# Minibinder Changes Against a Macro Domain-Containing Protein

The target is a macro domain-containing protein from Actinomycetota.

Target sequence: MKLRTVVGDLAGQPADAVVRVVPPPRRRRTPDDELGLLRAAGPQALAAFTELLALSHPAGLPAGQAVSTTAGTLPARWLLHVAAPQYDVRVDREHLLSAAYRSVLAVADALGARTLALTPIGMTQPYWPLDVATRVALTTLPNTPTRVREATLVVRTPAALDVVAAALAR

Starting binder sequence: SEEEYERFMEEAKARFAEIQKEFDAFDPGPEAKEEFKKLLAIQQYVANTMKGGEYELALDALENVRARFDALVAQ

Folding the sequences together gives this model.
Amino acid sequence: MKLRTVVGDLAGQPADAVVRVVPPPRRRRTPDDELGLLRAAGPQALAAFTELLALSHPAGLPAGQAVSTTAGTLPARWLLHVAAPQYDVRVDREHLLSAAYRSVLAVADALGARTLALTPIGMTQPYWPLDVATRVALTTLPNTPTRVREATLVVRTPAALDVVAAALAR
Amino acid sequence: SEEEYERFMEEAKARFAEIQKEFDAFDPGPEAKEEFKKLLAIQQYVANTMKGGEYELALDALENVRARFDALVAQ
Repeated sequence: MKLRTVVGDLAGQPADAVVRVVPPPRRRRTPDDELGLLRAAGPQALAAFTELLALSHPAGLPAGQAVSTTAGTLPARWLLHVAAPQYDVRVDREHLLSAAYRSVLAVADALGARTLALTPIGMTQPYWPLDVATRVALTTLPNTPTRVREATLVVRTPAALDVVAAALAR
Repeated sequence: SEEEYERFMEEAKARFAEIQKEFDAFDPGPEAKEEFKKLLAIQQYVANTMKGGEYELALDALENVRARFDALVAQ
């Protein structure tokens, strides 16, 4: 699999499938900025996601699992929704973050998607350490058997790009 | 801000309660029964989402539930 990284808006990134994070329940009393991609996909994608979870995952999508819907108005065929594990310095959940990537790739393979666009899982909500989220992405994606040919790692800041690009160069 | 979060929380709870009251009063005919069952499941998903503090997602989902229920009642 070829990996590349760009600074940009994930909602504008063309791919066969775009991956969004379903964050764990928030304990912070702040607005949820992670809805931006689901809202950009439009009301049909949001309705498909909420109905799918209501009927198939009424207790919520378990951490490390992924499901697919229409991408709605995004420049993609599919929107993949992956449940990100909660980060905790005292409890090692990296295996769930790795499982999240494996689930995304398994769903992409079942759909026949050959290209992905995503922000490294955990780099946004629920805010895993930047170096850990980067390492898990760059270890898991290229070492998982898949028919996906290319994944574009989309980050929002030049600082995040520097971290991912340096890790890719090793 | 925390003020925006609390506003979303209050709005979601109010919209949920309003729709739930209308669901409790609605008696679906045979043609509406399957769609109404889906709306009940989505409403339960919204309740669970609100318990998790995801009030913005709940509001987005409730907007969809509102539209689908109004269409169901009108047929």

Every structure and every outcome below is a computed prediction; none of it was measured in an assay.

## K to L at position 38, Y to N at position 45

What happens if helix 2 of the binder swaps a charged residue for a greasy one at position 38, and an aromatic one for a small polar one at position 45?

Prediction: this design is much less likely to bind, by the model, so the starting design remains the working design. Before the change, K38 forms a salt bridge with the target's E51, and Y45 lies against the target's T50, L53 and A54. Afterwards the model cannot settle on a placement for the binder. A likely reason is that leucine has no charge to offer E51 while asparagine gives up the broad ring that covered L53 and A54. The two changes came together, so neither can be blamed alone.

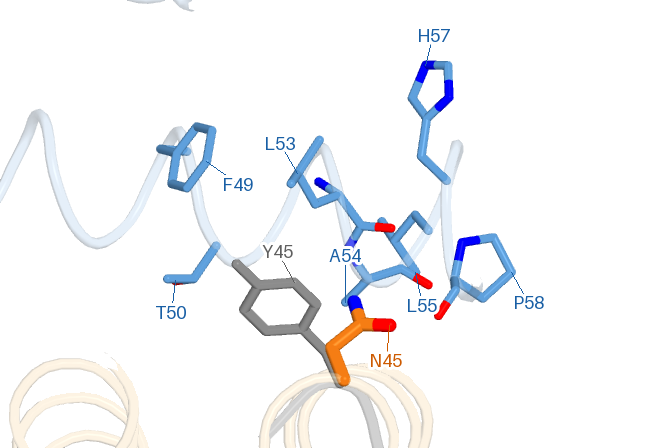
Close-up of Y to N at position 45, laid onto the earlier design's pose, with the old side chain in gray, the new one in orange and target residues including T50, L53, A54 and P58 in blue. Dashes in these pictures mark polar contacts in a single prediction; the text goes by what most predictions agree on, which may be fewer bonds.

## A to V at position 41, N to T at position 48

Both positions are on helix 2. Can the binder take a slightly larger residue at 41 and a shorter polar one at 48?

Prediction: binding is expected to weaken greatly, and the working design is unchanged. A41 only grazes the target's A54 and L55, while the side chain of N48 hydrogen-bonds to the backbone of the target's P58. With both changes made, no reliable docked arrangement emerges. Threonine can still hydrogen-bond, but it is shorter than asparagine and may not reach P58 in the same way. The extra bulk at 41 could matter too; the pair does not separate them.

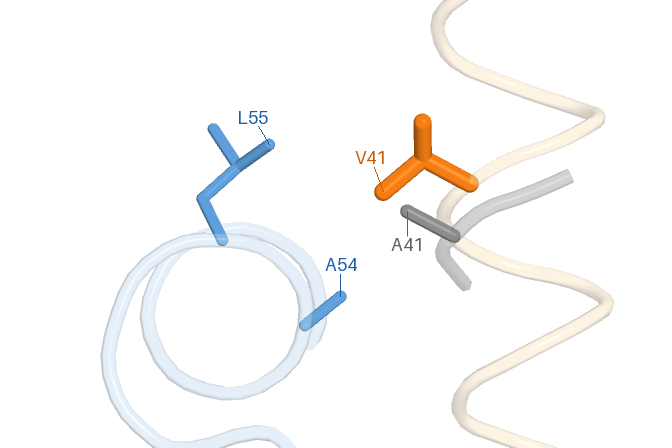
Close-up of A to V at position 41, with the target's A54 and L55.

## E to G at position 6, A to I at position 41

Now helix 1 loses an acid at position 6, and helix 2 gains a large greasy side chain at position 41. Does the binder tolerate the pair?

Prediction: predicted affinity falls steeply, and the working design stays as it was. E6 makes a salt bridge with the target's R29, and A41 lightly touches A54 and L55. The model gives no trustworthy pose for the changed binder. Glycine has no side chain with which to answer the positive charge of R29, which probably contributes. Whether isoleucine at 41 also does harm cannot be told from this design.

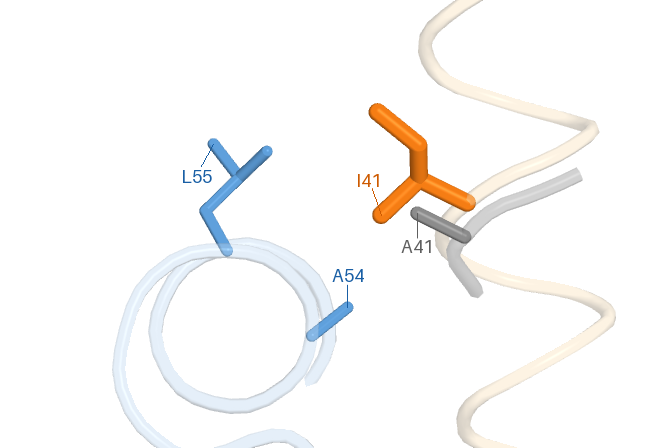
Close-up of A to I at position 41, with the target's A54 and L55.

## Y to T at position 5, F to I at position 8, D to Y at position 60, N to G at position 64

What if four residues change at once, two on helix 1 and two on helix 3?

Prediction: the model rates this design far less likely to bind, and none of the four changes is kept. In the working design, Y5 rests on the target's R29, D60 pairs its charge with R39 while touching L46, and N64 sits against A47. F8 has no steady contact with the target. After the changes, the binder's position is unresolved. One plausible factor is charge: tyrosine at 60 cannot replace the acid that faces R39. With four changes together, that remains only a suspicion.

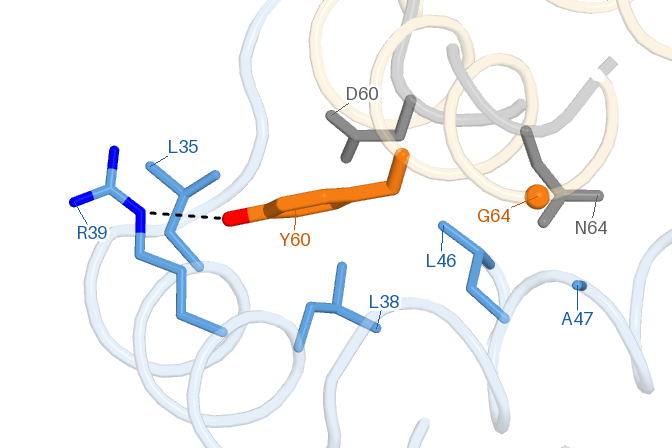
Close-up of D to Y at position 60 and N to G at position 64, with target residues including R39, L46 and A47.

## E to A at position 4, Y to F at position 5, F to H at position 8, L to V at position 57

Three of these changes are on helix 1 and one is on helix 3. Position 5 keeps an aromatic ring and position 57 stays greasy. Is that enough?

Prediction: no, binding is predicted to weaken by a large margin, and the working design carries on unaltered. Y5 had been lying on the target's R29 and L57 on the target's L35, while E4 and F8 had no lasting target contact. The new version has no dependable pose. Valine is smaller than leucine and may cover L35 less well, but the contacts do not really explain so large a drop, and the changes cannot be judged singly.

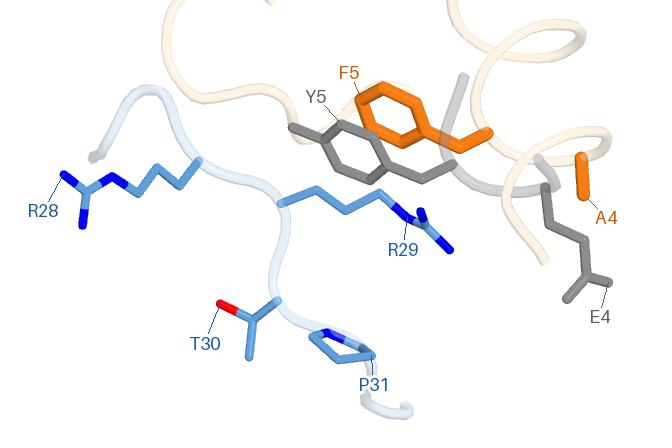
Close-up of Y to F at position 5 and E to A at position 4, with target residues including R29 and T30.

## E to Q at position 2, Y to T at position 5

Position 2 keeps its approximate shape but loses its charge; position 5 loses its ring. Both are on helix 1. How much does this cost?

Prediction: predicted affinity falls, plainly but less drastically than in the designs above. The working design is kept. This time the binder still has a modelled pose, so the losses can be read. E2 had a salt bridge with the target's R29, and Q2 has no steady contact. Y5 had lain across the same arginine, and T5 only brushes it. The likely reason is a weaker hold on R29, since glutamine is neutral and threonine is small. The unfavorable closeness of the binder's E54 to the target's D32 also disappears, evidently without making up the difference.

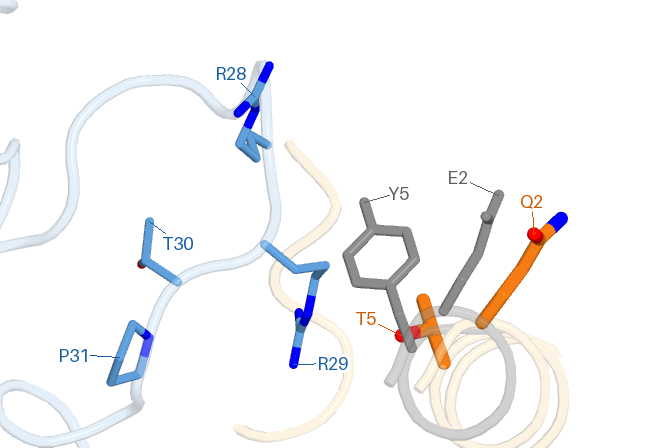
Close-up of Y to T at position 5 and E to Q at position 2, with target residues including R29 and T30.

## R to D at position 68

Here a single residue on helix 3 has its charge reversed. What does the model make of it?

Prediction: the design is far less likely to bind, and R68 stays in the working design. R68 forms a salt bridge with the target's E51; with D68, no pose can be trusted. Because this change is made alone, the drop belongs to it. The inference is simple: an acid placed toward another acid should repel where arginine attracted.

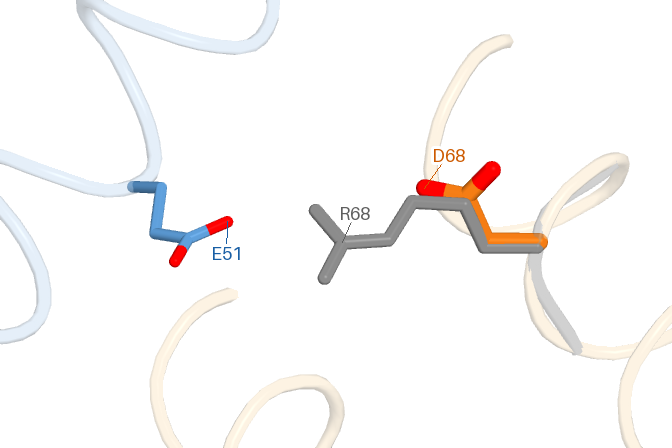
Close-up of R to D at position 68, laid onto the earlier design's pose, with the target's E51.

## S to F at position 1, I to F at position 42, Y to L at position 45, N to F at position 48

Would more greasy surface help? This design puts phenylalanine at the loop position 1 and at 42 and 48 on helix 2, with leucine at 45.

Prediction: binding is predicted to weaken severely, so the working design is again unchanged. S1 had only a glancing contact with the target's R29. I42 sat against E51 and A54, Y45 against T50, L53 and A54, and N48 hydrogen-bonded through its side chain to the backbone of P58. The changed binder finds no convincing placement. Phenylalanine's side chain cannot make the hydrogen bond that asparagine made, which may be part of the trouble, though four changes are mixed here.

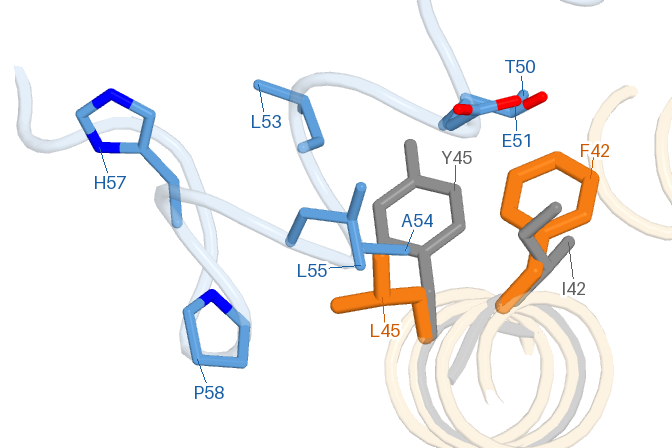
Close-up of Y to L at position 45 and I to F at position 42, laid onto the earlier design's pose, with target residues including E51, L53, A54 and P58.

## I to V at position 42, N to S at position 64

Now two side chains are trimmed, one on helix 2 and one on helix 3. Is smaller worse?

Prediction: this design is more likely to bind, by the model, and V42 and S64 both enter the working design. The contacts alone would not have suggested it. V42 still meets the target's E51 but no longer A54, and S64 makes only slight contact with L46 and A47, where N64 sat firmly on A47. K38 keeps touching E51 without its salt bridge, and a backbone hydrogen bond between the binder's G52 and the target's R26 is lost. Perhaps the smaller side chains fit more easily, but the contacts do not show why the prediction improves.

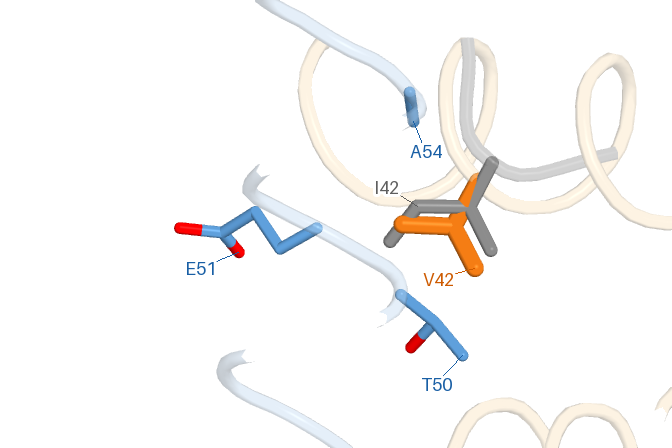
Close-up of I to V at position 42, with the target's T50, E51 and A54.

## R to I at position 68

Charge reversal has been tried at position 68. What if the charge is simply removed and a greasy side chain put in its place?

Prediction: predicted affinity drops sharply, and the working design retains R68. The salt bridge with the target's E51 is gone, and the binder moves to a different pose in which I68 merely skims the target's V89. Isoleucine cannot pair with an acid, so the arginine's charge probably helps hold the binder at the original site.

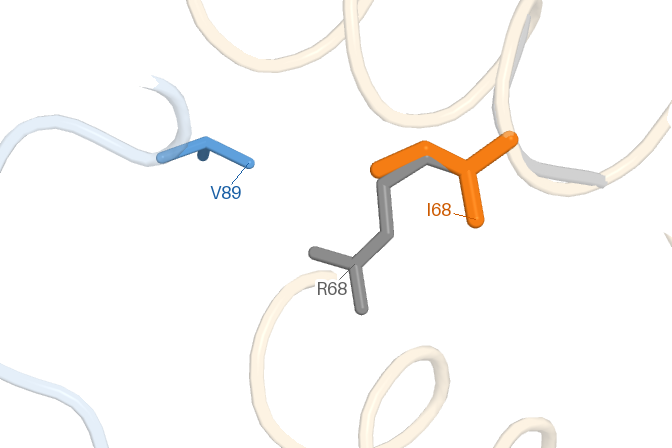
Close-up of R to I at position 68, with the old binder laid onto the new pose and the target's V89 drawn.

## A to T at position 61

Can one small residue in the middle of helix 3 grow a little?

Prediction: yes, this single change is predicted to strengthen binding, and T61 joins the working design. Both A61 and T61 sit against the target's T50, so the list of contacts is the same. Threonine is larger and more polar than alanine, and may fill the space beside T50 better; that is an inference, since no new contact proves it.

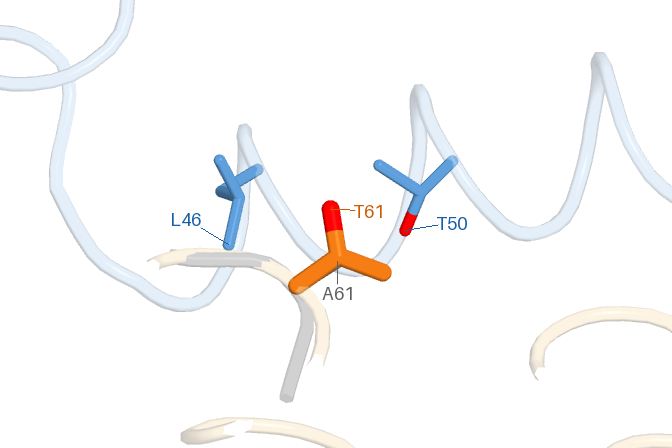
Close-up of A to T at position 61, with the target's L46 and T50.

## Y to A at position 5

What is the tyrosine on helix 1 worth when it alone is cut back to alanine?

Prediction: the design is less likely to bind, by the model, and Y5 is kept. In the current working design Y5 covers the target's R29 and T30; A5 scarcely reaches R29. The salt bridges from E2 and E6 to R29 vanish as well, along with the like-charge approach of E54 to D32. Alanine lacks the large aromatic ring, and losing it seems to loosen this whole end of the interface.

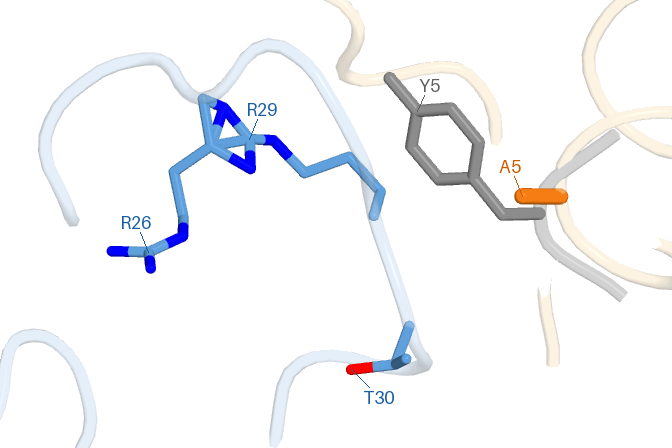
Close-up of Y to A at position 5, with the target's R26, R29 and T30.

## V to A at position 46, T to V at position 49, E to Q at position 54, L to F at position 57

Two changes on helix 2, one in the following loop and one on helix 3: what do they do together?

Prediction: predicted affinity rises, and all four changes are carried forward. Positions 46 and 49 have no steady target contact before or after. E54 had sat near the target's D32, acid beside acid; Q54 lies against P23 and R27 instead. L57 touched only L35, whereas F57 reaches L35, L38, F49 and T50. Removing a repulsion and adding a broad ring to a greasy patch are sensible explanations, but the gain belongs to the group, not to any one member.

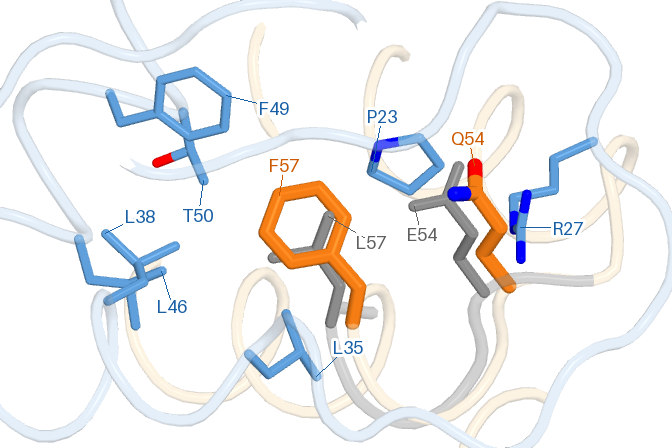
Close-up of L to F at position 57 and E to Q at position 54, with target residues including P23, R27, L35, L38, F49 and T50.

## E to M at position 2, D to L at position 60

Can two acids, one on helix 1 and one on helix 3, give way to greasy residues?

Prediction: there is essentially no change in predicted binding, and the working design keeps E2 and D60. E2 loses its salt bridge and contact with the target's R29, and M2 finds nothing steady in return. L60 gives up the salt bridge with R39 but touches L35, R39 and L46. The added greasy contact may offset the lost charge pairing, although the pair cannot show how each change fares alone.

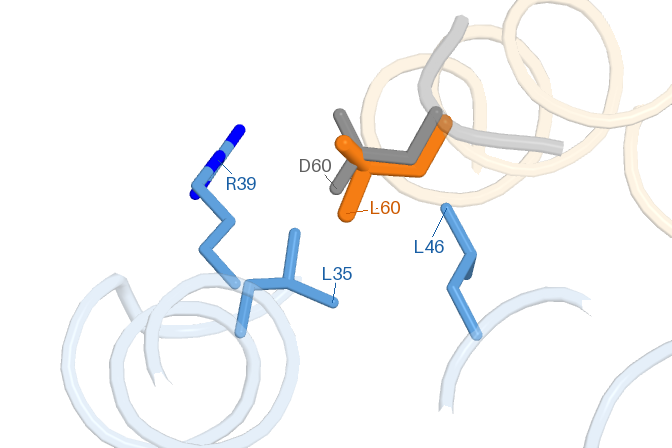
Close-up of D to L at position 60, with the target's L35, R39 and L46.

## Q to L at position 54, R to A at position 68

What follows when the loop glutamine turns greasy and the helix 3 arginine is cut to alanine?

Prediction: binding is expected to weaken very strongly, and both original residues stay. Q54 had rested on the target's P23 and R27, and R68 had held E51 through a salt bridge. No firm pose survives. Alanine cannot supply the missing positive charge, which fits the losses seen when R68 was changed alone; the part played by L54 is unknown.

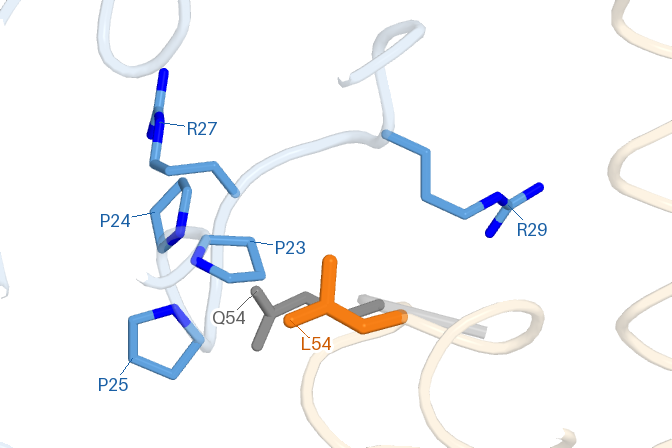
Close-up of Q to L at position 54, with target residues including P23, R27 and R29.

## E to K at position 2, Y to F at position 45

Finally, position 2 on helix 1 reverses its charge, and position 45 on helix 2 loses only a hydroxyl. Does either matter?

Prediction: the design is about as likely to bind as before, and neither change is adopted. K2 has no steady contact where E2 had paired with the target's R29. F45 still covers L53, A54 and P58, losing only T50. Keeping the aromatic ring probably preserves most of what position 45 provides.

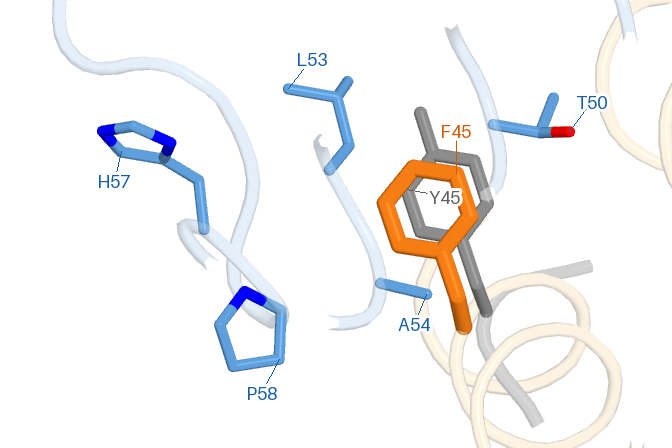
Close-up of Y to F at position 45, with target residues including T50, L53, A54 and P58.

## The overall best

The best design is the one carrying V42, A46, V49, Q54, F57, T61 and S64. It is predicted to bind far better than the starting design.

Final binder sequence: SEEEYERFMEEAKARFAEIQKEFDAFDPGPEAKEEFKKLLAVQQYAANVMKGGQYEFALDTLESVRARFDALVAQ

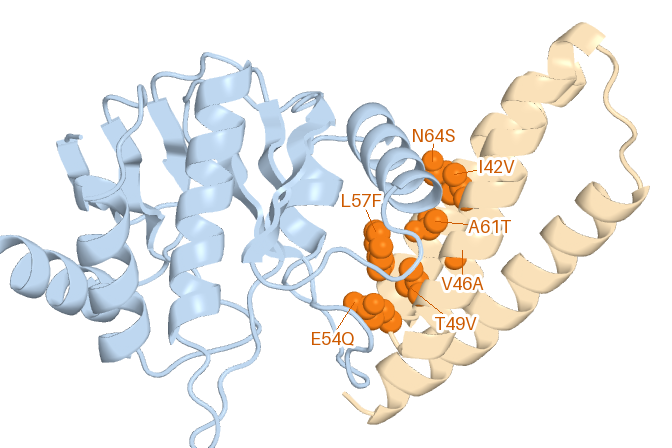
The whole final complex, with the target in pale blue, the binder in pale orange and the side chains that differ from the start as orange spheres.

## What this target wants from a binder

The clearest lesson is at position 68. The predictions favor arginine facing the target's E51: aspartate and isoleucine each fail there alone, and alanine fails in a pair. Position 5 favors a large aromatic residue over the target's R29, since alanine alone weakens the prediction. Phenylalanine there was tested only in a failing group, so the value of the hydroxyl is open.

Acids at 2 and 6 suit R29, but E2 looks less essential in the later design, where two pairs that replace it leave the prediction level. Acids at 56 and 60 match R39, though leucine at 60 is tolerated in one of those pairs.

Along the greasy stretch around L35, L38, F49, L53 and A54, the predictions favor an aromatic residue at 45, a modest valine at 42 and, less certainly, phenylalanine at 57. Threonine at 61, beside T50, has support from a change made alone. Asparagine at 48 is the safer choice near P58, and a small residue at 41 is prudent, but their replacements failed only in groups.

What to avoid is an acid facing E51, the loss of the ring at position 5 and, more tentatively, an acid at 54 near D32, where glutamine arrived as part of a successful group.